Nanobody changes against a Streptomyces kinase domain-containing protein

The binder covered a largely helical patch, nonpolar in the middle and charged at its edges, on a protein kinase domain-containing protein from an unclassified Streptomyces. The target sequence may be just one domain of that protein. All structures were computed, and every verdict on binding came from a prediction of the interface, not a measurement.

Target sequence: MEYVAPERARGTTAPGGDLFSLGVTLYEAVEGVSPFRRDTATETLTAVLFDPPPAMRRAGRLGSLILRLLEKNPEKRPTVTEALSELADQDRTIRRTVRVSASAAAPPDAVRRPEKRS

Starting nanobody: QVQLVESGGGLVQAGGSLRLSCAASGFTSDNYIMWWYRQAPGKEREWVAAIEARNGRTWYADSVKGRFTISRDNAKNTVYLQMNSLKPEDTAVYYCNVMIILDYYNYDDYWGQGTQVTVSA

Co-folded model of the target and the binder:
Amino acid sequence: MEYVAPERARGTTAPGGDLFSLGVTLYEAVEGVSPFRRDTATETLTAVLFDPPPAMRRAGRLGSLILRLLEKNPEKRPTVTEALSELADQDRTIRRTVRVSASAAAPPDAVRRPEKRS
Amino acid sequence: QVQLVESGGGLVQAGGSLRLSCAASGFTSDNYIMWWYRQAPGKEREWVAAIEARNGRTWYADSVKGRFTISRDNAKNTVYLQMNSLKPEDTAVYYCNVMIILDYYNYDDYWGQGTQVTVSA
């Protein structure tokens, strides 16, 4: 239940519901705790529906993406393309700082994922 | 059998007030959330207010915060929506819904038939 998008819990299917589920997975992987799990099923559901995710402590720059994936309104979530672009920007930054001799091989402004997301 | 019966809809001028009622019967659990939804012509159904029965917590959509109040009368098993400062964009059929939580994976939900609210300019 804690991975189900709020709109799906209300019986509505919207584009990007899987992105909410990804956001919960990433949040838990980074912070070590579920953003929405509570002591009871009812409290877990109301947390999914209505509670903002807690502020992230361990996420660095990835935190803003994860919190946007967890937007209650699916129209405010990034699209798949926007999420991949943000991940590629983080990966491109990491690769640029490490790659002196391989700079010609790096794709320009590529959609690349950082190694440490999750 | 679970039954939800809405009442209190009608025609009102902008700035006015209405109180909707939802009489619920046919279940005994206190692990439920009561909802008010609305659907304007040509638009998708949207939630406006919710109340958790056991602890009385309430929630509101941004479009109605400060104007609408959901409340519950445990003795009559009735949920109300007090609607103040009504606007023409509040015109819709208003539906009561109960979401009965069974466990972490399952809930049942039931809908009333709806009551029309019309707000004239």
């Amino acid at each position: 239940m804690e991975y189900v998008a709020p709109e799906r819990a209300r019986g509505t299917t919207a584009p990007g519901g899987d992105l909410f589920s990804l956001g919960v997975t990433l949040y838990e992987a980074v912070e070590g705790v579920s953003p929405f799990r509570r002591d009871t099923a009812t409290e877990t559901l109301t947390a999914v529906l209505f509670d903002p995710p807690p502020a992230m402590r361990r996420a660095g720059r990835l935190g803003s993406l994860i919190l946007r994936l967890l937007e209650k309104n699916p129209e405010k979530r990034p699209t798949v393309t926007e999420a991949l672009s943000e991940l590629a920007d983080q990966d491109r930054t990491i690769r640029r700082t490490v790659r002196v001799s391989a700079s010609a091989a790096a794709p320009p402004d590529a959609v690349r994922r950082p190694e440490k997301r999750s | 059998q679970v039954q939800l019966v809405e009442s209190g809809g009608g025609l009102v001028q902008a700035g006015g007030s209405l109180r909707l009622s939802c009489a619920a019967s046919g279940f005994t659990s206190d692990n439920y959330i009561m909802w008010w939804y609305r659907q304007a012509p040509g638009k998708e159904r949207e939630w406006v207010a919710a109340i958790e029965a056991r602890n009385g917590r309430t929630w509101y959509a941004d479009s109605v915060k400060g104007r609408f109040t959901i409340s519950r009368d445990n003795a009559k098993n009735t949920v109300y929506l007090q609607m103040n400062s009504l606007k023409p964009e509040d015109t819709a059929v208003y539906y009561c819904n109960v979401m009965i939580i069974l466990d972490y994976y399952n809930y049942d939900d039931y809908w009333g038939q709806g009551t029309q609210v019309t707000v004239s300019a």

Numbering is sequential along each chain, not by an antibody scheme. At the start, the binder's Trp35, Trp47, Ala50 and Trp59 surrounded target Phe50, and its Arg57 formed a salt bridge with target Asp51. Binder Ile33 and Ile101 lay along the target helix between Ala41 and Thr46, while Tyr104 and Tyr107 in CDR3 hydrogen-bonded to target backbone. Each variant was built on the best design so far, called the reference, and compared with it.

Once E52D, I101V and Y104F were in the sequence, predicted affinity was higher. Asp52 in CDR2 only grazed the target, and Val101 in CDR3 kept target Ala41 and Thr42 but lost Leu45. Lacking a hydroxyl, Phe104 gave up the hydrogen bonds to the backbone of target Arg38 and Asp39, but kept its packing and gained a backbone-to-backbone bond with Met1. No single change could be credited, and all three entered the reference.

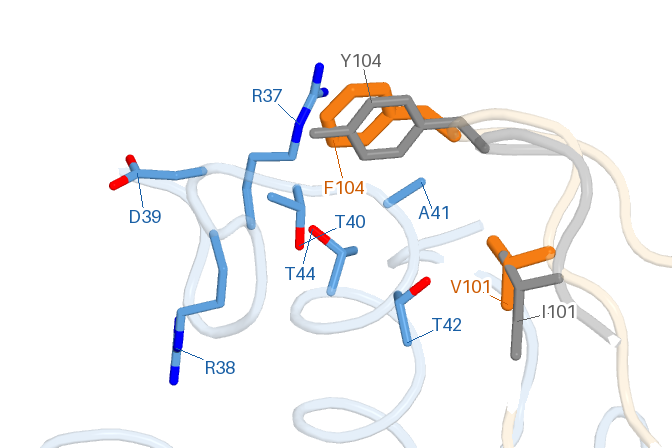
Y104F and I101V near target Arg37 to Thr42 and Thr44, with old side chains gray, new ones orange and target residues blue. The close-ups each come from a single predicted structure, whose polar contacts are dashed; the discussion ignores those that don't recur across predictions.

Per the model, D52W, Y105D and Y107P together probably impaired recognition of the target severely. No reliable pose emerged to explain why. The variant put a bulky ring in CDR2 and removed two CDR3 tyrosines, including Tyr107, which had packed against and hydrogen-bonded to target Ala9. It was dropped.

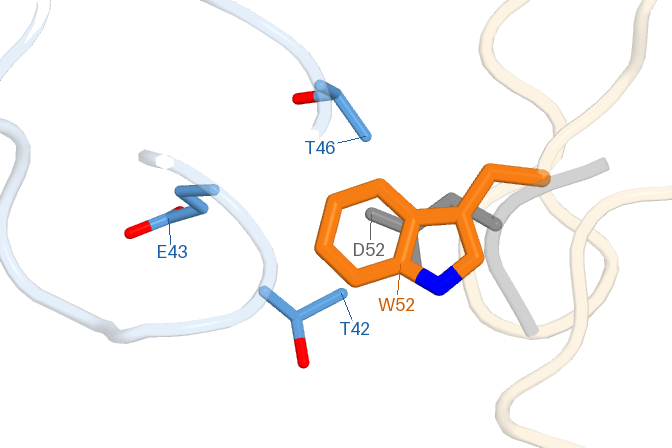
D52W near target Thr42, Glu43 and Thr46.

The predicted affinity conferred by D52L alone trailed that of the reference. Leucine packed against target Thr42 and Thr46, which aspartate had only brushed, so more contact was not enough. A small polar side chain may better suit these hydroxyl-bearing neighbors, and Asp52 stayed.

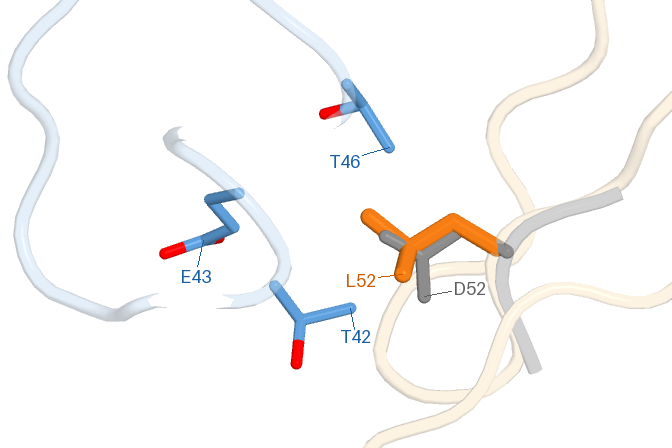
D52L beside target Thr42, Glu43 and Thr46.

When D108P was put into the binder, modelled affinity rose. Neither residue at this CDR3 position made a lasting contact with the target, but the loop's contacts changed. Binder Phe104 and Tyr107 traded their hydrogen bonds to target backbone for packing against Met1, and Tyr107 took over target Leu45 from binder Met99. Proline restricts the backbone and may have steadied a useful loop shape. It was carried forward.

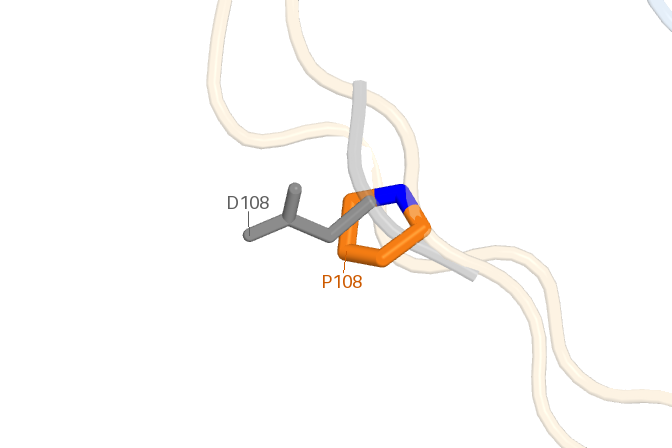
D108P, with no target residue close enough to be drawn.

With N31K, W35Y and F104L in the sequence, predicted affinity was lower. Position 31 in CDR1 remained a marginal contact. Tyr35 lost target Arg10 and only skimmed Leu49 and Phe50, which the larger tryptophan had covered. Leu104 reached target Leu45 but left Met1, Arg37 and Thr40. Either loss of aromatic surface could have been responsible, and the reference stood.

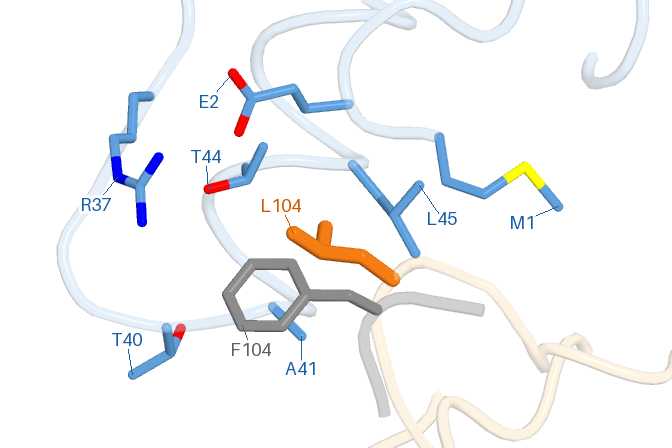
F104L among target Met1, Arg37, Ala41, Thr44 and Leu45.

According to the model, D103T probably left recognition intact. This CDR3 position barely reached target Ala41 with either side chain, and its neighbors lost some packing, mainly against target Met1. The aspartate's charge seemed dispensable, but with no gain the change was not adopted.

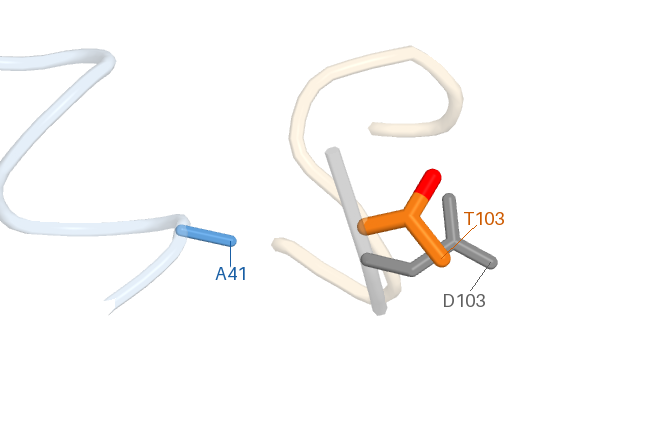
D103T near target Ala41.

The computed affinity conferred by D52N, R54E and F104Y roughly equalled that of the reference. Asn52 rested on target Thr46, Glu54 in CDR2 made new hydrogen bonds to target Thr40 and Thr42, and Tyr104 made one to target Arg37. Binder Trp47, however, lost target Arg10. The new bonds may only have repaid the cost of taking polar groups out of water. The reference was unchanged.

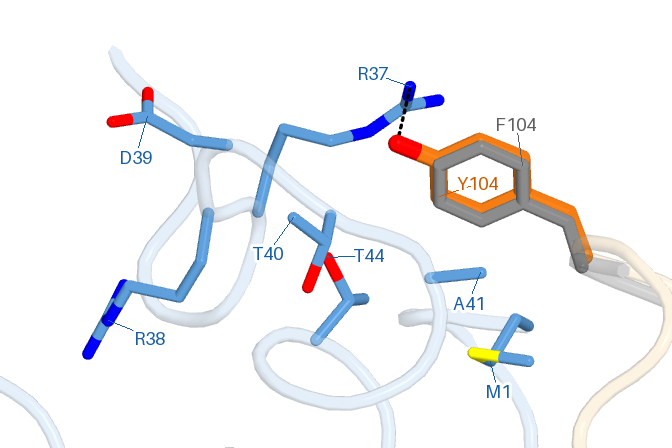
F104Y near target Met1, Arg37 to Ala41 and Thr44.

When N31D, Y32A and D103T went in together, predicted affinity rose. None of the three positions had more than a glancing contact before or after. Binder Tyr105, though, now packed against target Glu2 and hydrogen-bonded to its backbone, and Phe104 lay against target Met1, Tyr3, Thr44, Leu45 and Val48. Since D103T alone had been neutral, the CDR1 changes probably contributed indirectly. This variant became the reference.

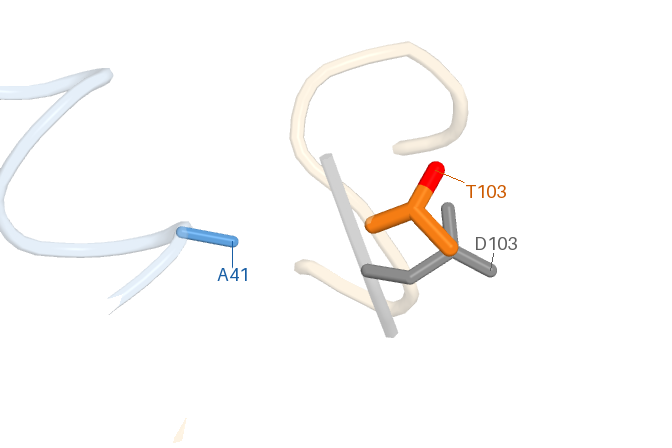
D103T beside target Ala41.

Once I33Y, A50G and R57S were in place, predicted affinity was far lower, and the complex could not be modelled with confidence. In the reference, Ile33 had rested on target Leu45 and Thr46, Ala50 on target Phe50, and Arg57 had paired with target Asp51. With all three altered, the cause could not be assigned, and the variant was discarded.

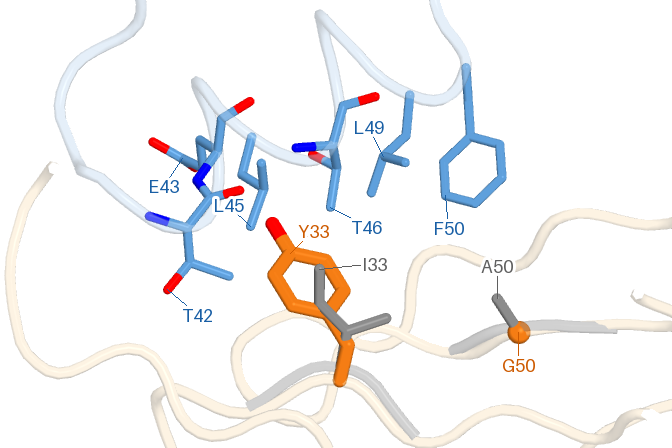
I33Y and A50G, laid onto the earlier design's pose, near target Leu45, Thr46, Leu49 and Phe50.

Per the model, A50M, T103S and F104L probably weakened recognition greatly. Met50 in CDR2 added contact with target Thr46, but binder Trp35 lost target Phe50, suggesting that the longer side chain crowded it out. Ser103 stayed peripheral, while Leu104 lost target Tyr3 and Val48. Binder Tyr105 also let go of target Glu2. None of the changes was kept.

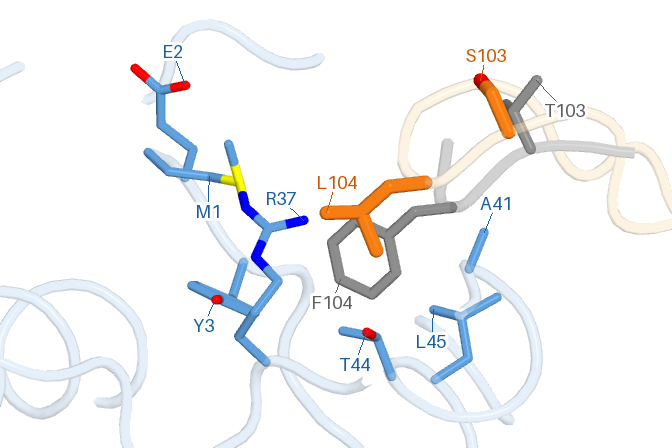
F104L and T103S near target Met1, Tyr3, Ala41, Thr44 and Leu45.

The predicted affinity conferred by I33L, R57Q and Y105F fell far short of the reference. Leu33 touched the same target residues as isoleucine. Neutral Gln57, however, lost the salt bridge to target Asp51, and Phe105, without a hydroxyl, left target Glu2 for Met1. These polar losses were the likelier cause, and the reference stood.

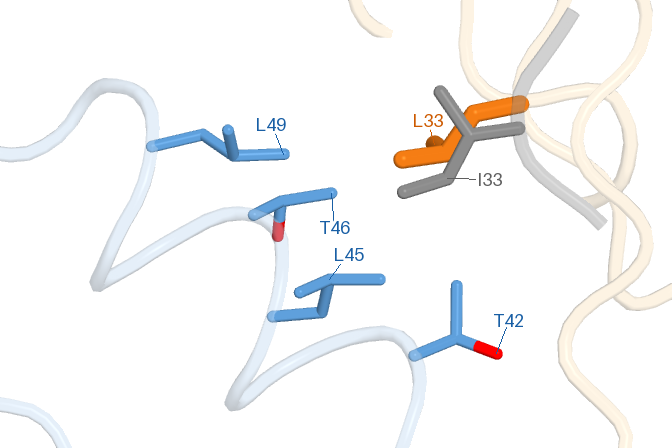
I33L near target Thr42, Leu45, Thr46 and Leu49.

When T103D, F104Y and P108L were put into the binder, modelled affinity fell. Positions 103 and 108 still made little or no contact, but the pose shifted. Tyr104 returned to its early hydrogen bonds with the backbone of target Arg38 and Asp39, leaving Tyr3, Leu45 and Val48, and binder Tyr105 lost target Glu2. The proline, phenylalanine or both may have held CDR3 in its later arrangement, and both stayed.

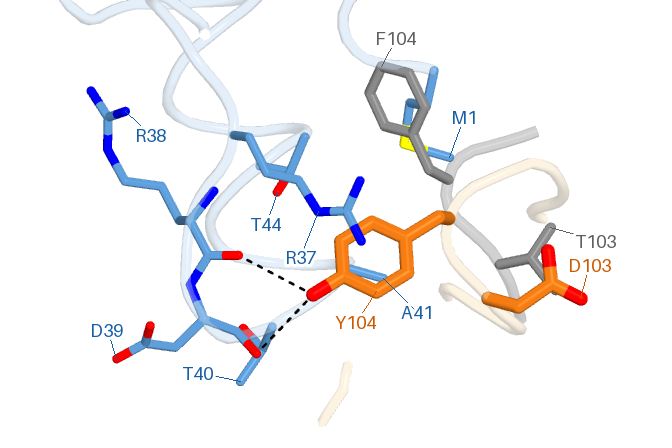
F104Y and T103D near target Met1, Arg37 to Ala41 and Thr44.

With I33V, M99L and V101L in the sequence, predicted affinity was much lower, and no trustworthy pose was found. Binder Ile33 and Val101 had both packed against target Leu45, which Met99 had grazed. Even conservative swaps may have spoiled the fit when made together around one residue. The variant was set aside.

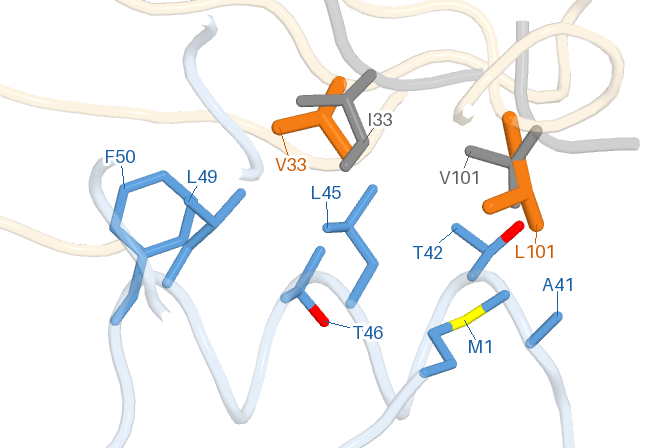
V101L and I33V near target Ala41, Thr42, Leu45 and Thr46.

In the model, D31N, A32R and F104Y probably impaired recognition. The two CDR1 positions again had almost no contact. Tyr104 picked up target Ala41 but lost Tyr3, Leu45 and Val48, and binder Tyr105 lost target Glu2. A hydroxyl may sit poorly in that largely nonpolar spot, though an indirect CDR1 effect was also possible. The reference was retained.

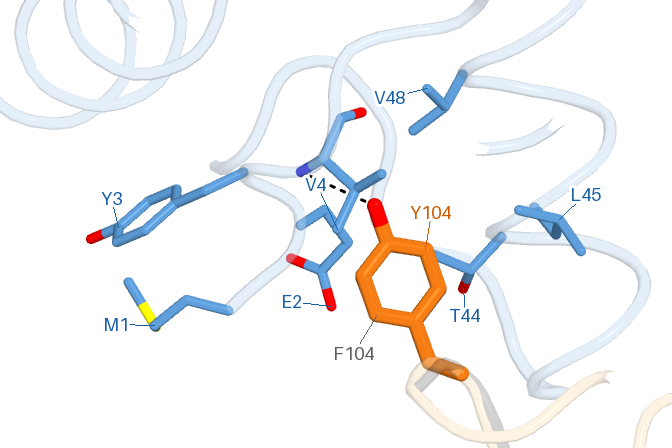
F104Y among target Met1 to Val4, Thr44, Leu45 and Val48.

The computed affinity conferred by A50S, R57Y and Y107H lay far below that of the reference. Ser50 still met target Phe50, but Tyr57 could not replace the salt bridge, and the smaller His107 kept target Ala9 while losing Leu45. The pose moved, parting binder Trp47 from target Arg10 and binder Tyr105 from target Glu2. Nothing was carried forward.

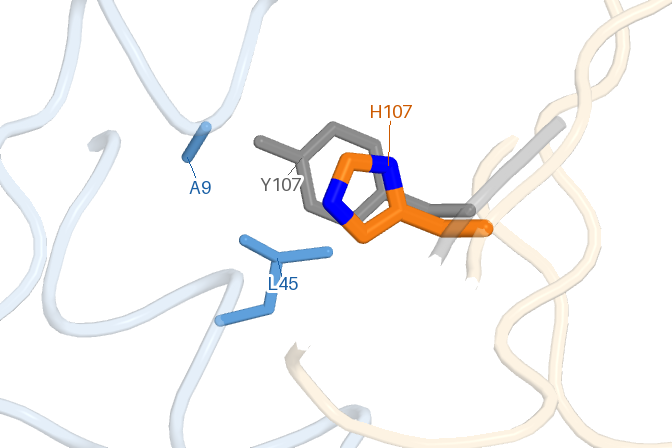
Y107H near target Ala9 and Leu45, with the old binder laid onto the new pose.

When W59F, Y105I and Y107G went in, predicted affinity dropped. Phe59 in CDR2 preserved the contacts with target Thr46 and Phe50. Ile105 lost target Glu2 and only brushed Val4, and Gly107 had no side chain to cover target Ala9 and Leu45. The missing tyrosines probably explained more than the smaller ring at 59, and the reference stood.

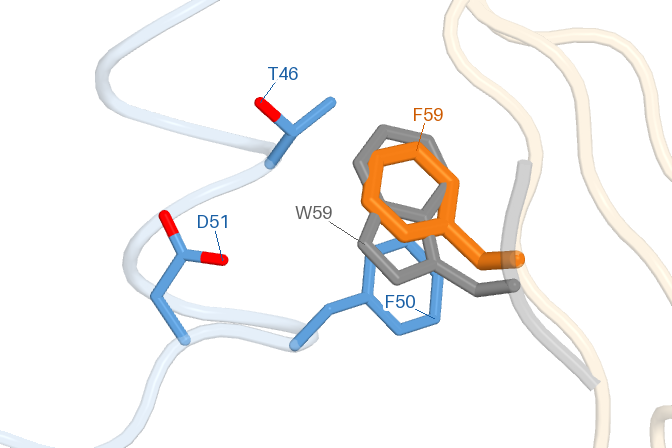
W59F beside target Thr46, Phe50 and Asp51.

Once R57Q, F104Y and Y107A were in the sequence, predicted affinity was far lower. Gln57 again made no lasting contact, Tyr104 left its nonpolar site and hydrogen-bonded to the backbone of target Met1 and Arg38, and Ala107 lost target Ala9 and Leu45. Binder Tyr105 lost target Glu2 as well. The broken salt bridge probably contributed, and the variant was dropped.

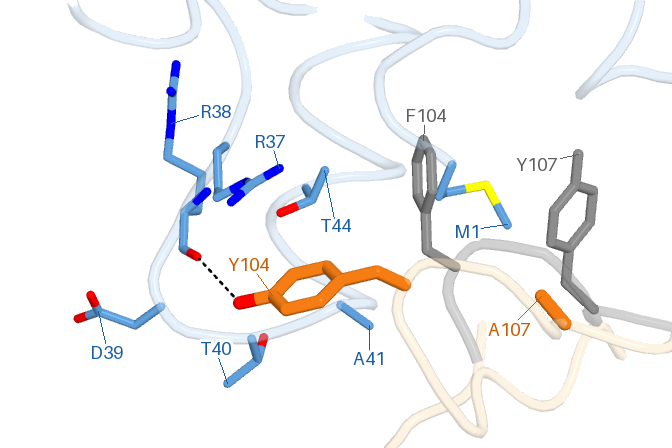
F104Y and Y107A near target Met1, Arg37 to Ala41 and Thr44.

The best design overall carried N31D, Y32A, E52D, I101V, D103T, Y104F and D108P. Its interface was modelled with confidence, and its predicted binding was far better than that of the start.

Final nanobody: QVQLVESGGGLVQAGGSLRLSCAASGFTSDDAIMWWYRQAPGKEREWVAAIDARNGRTWYADSVKGRFTISRDNAKNTVYLQMNSLKPEDTAVYYCNVMIVLTFYNYPDYWGQGTQVTVSA

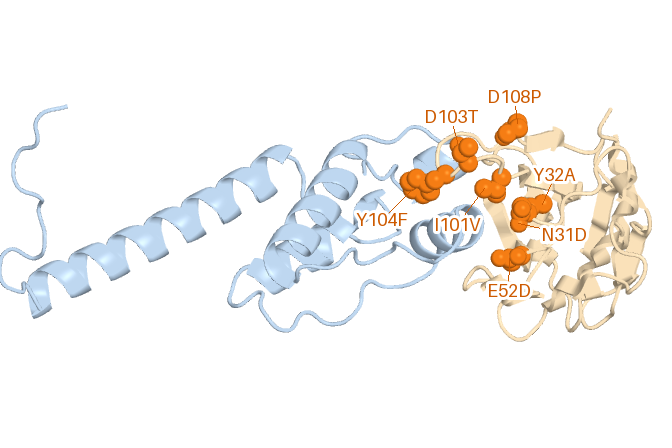
The whole final complex, with the target pale blue, the binder pale orange and the side chains that differ from the start as orange spheres.

The predictions favored a binder that enclosed target Phe50 with aromatic rings at 35, 47 and 59 and a small alanine at 50, and that met the helix around target Leu45 with the branched aliphatics Ile33 and Val101. They also favored a positive charge at 57, opposite target Asp51. Every variant without that arginine fared far worse, although each carried other changes too.

In CDR3, the predictions favored phenylalanine at 104 against target Tyr3, Leu45 and Val48, tyrosine at 105 to bond with the backbone of target Glu2, and tyrosine at 107 over target Ala9 and Leu45. These preferences also rested on combined changes. Proline at 108 was the only gain shown in isolation, and it made no steady contact, so residues that may shape the loops deserve attention. Position 103 tolerated aspartate or threonine. The predictions argued against large hydrophobic residues at 52, crowding at 50, shrinking the interface aromatics, and trading nonpolar packing for extra hydrogen bonds.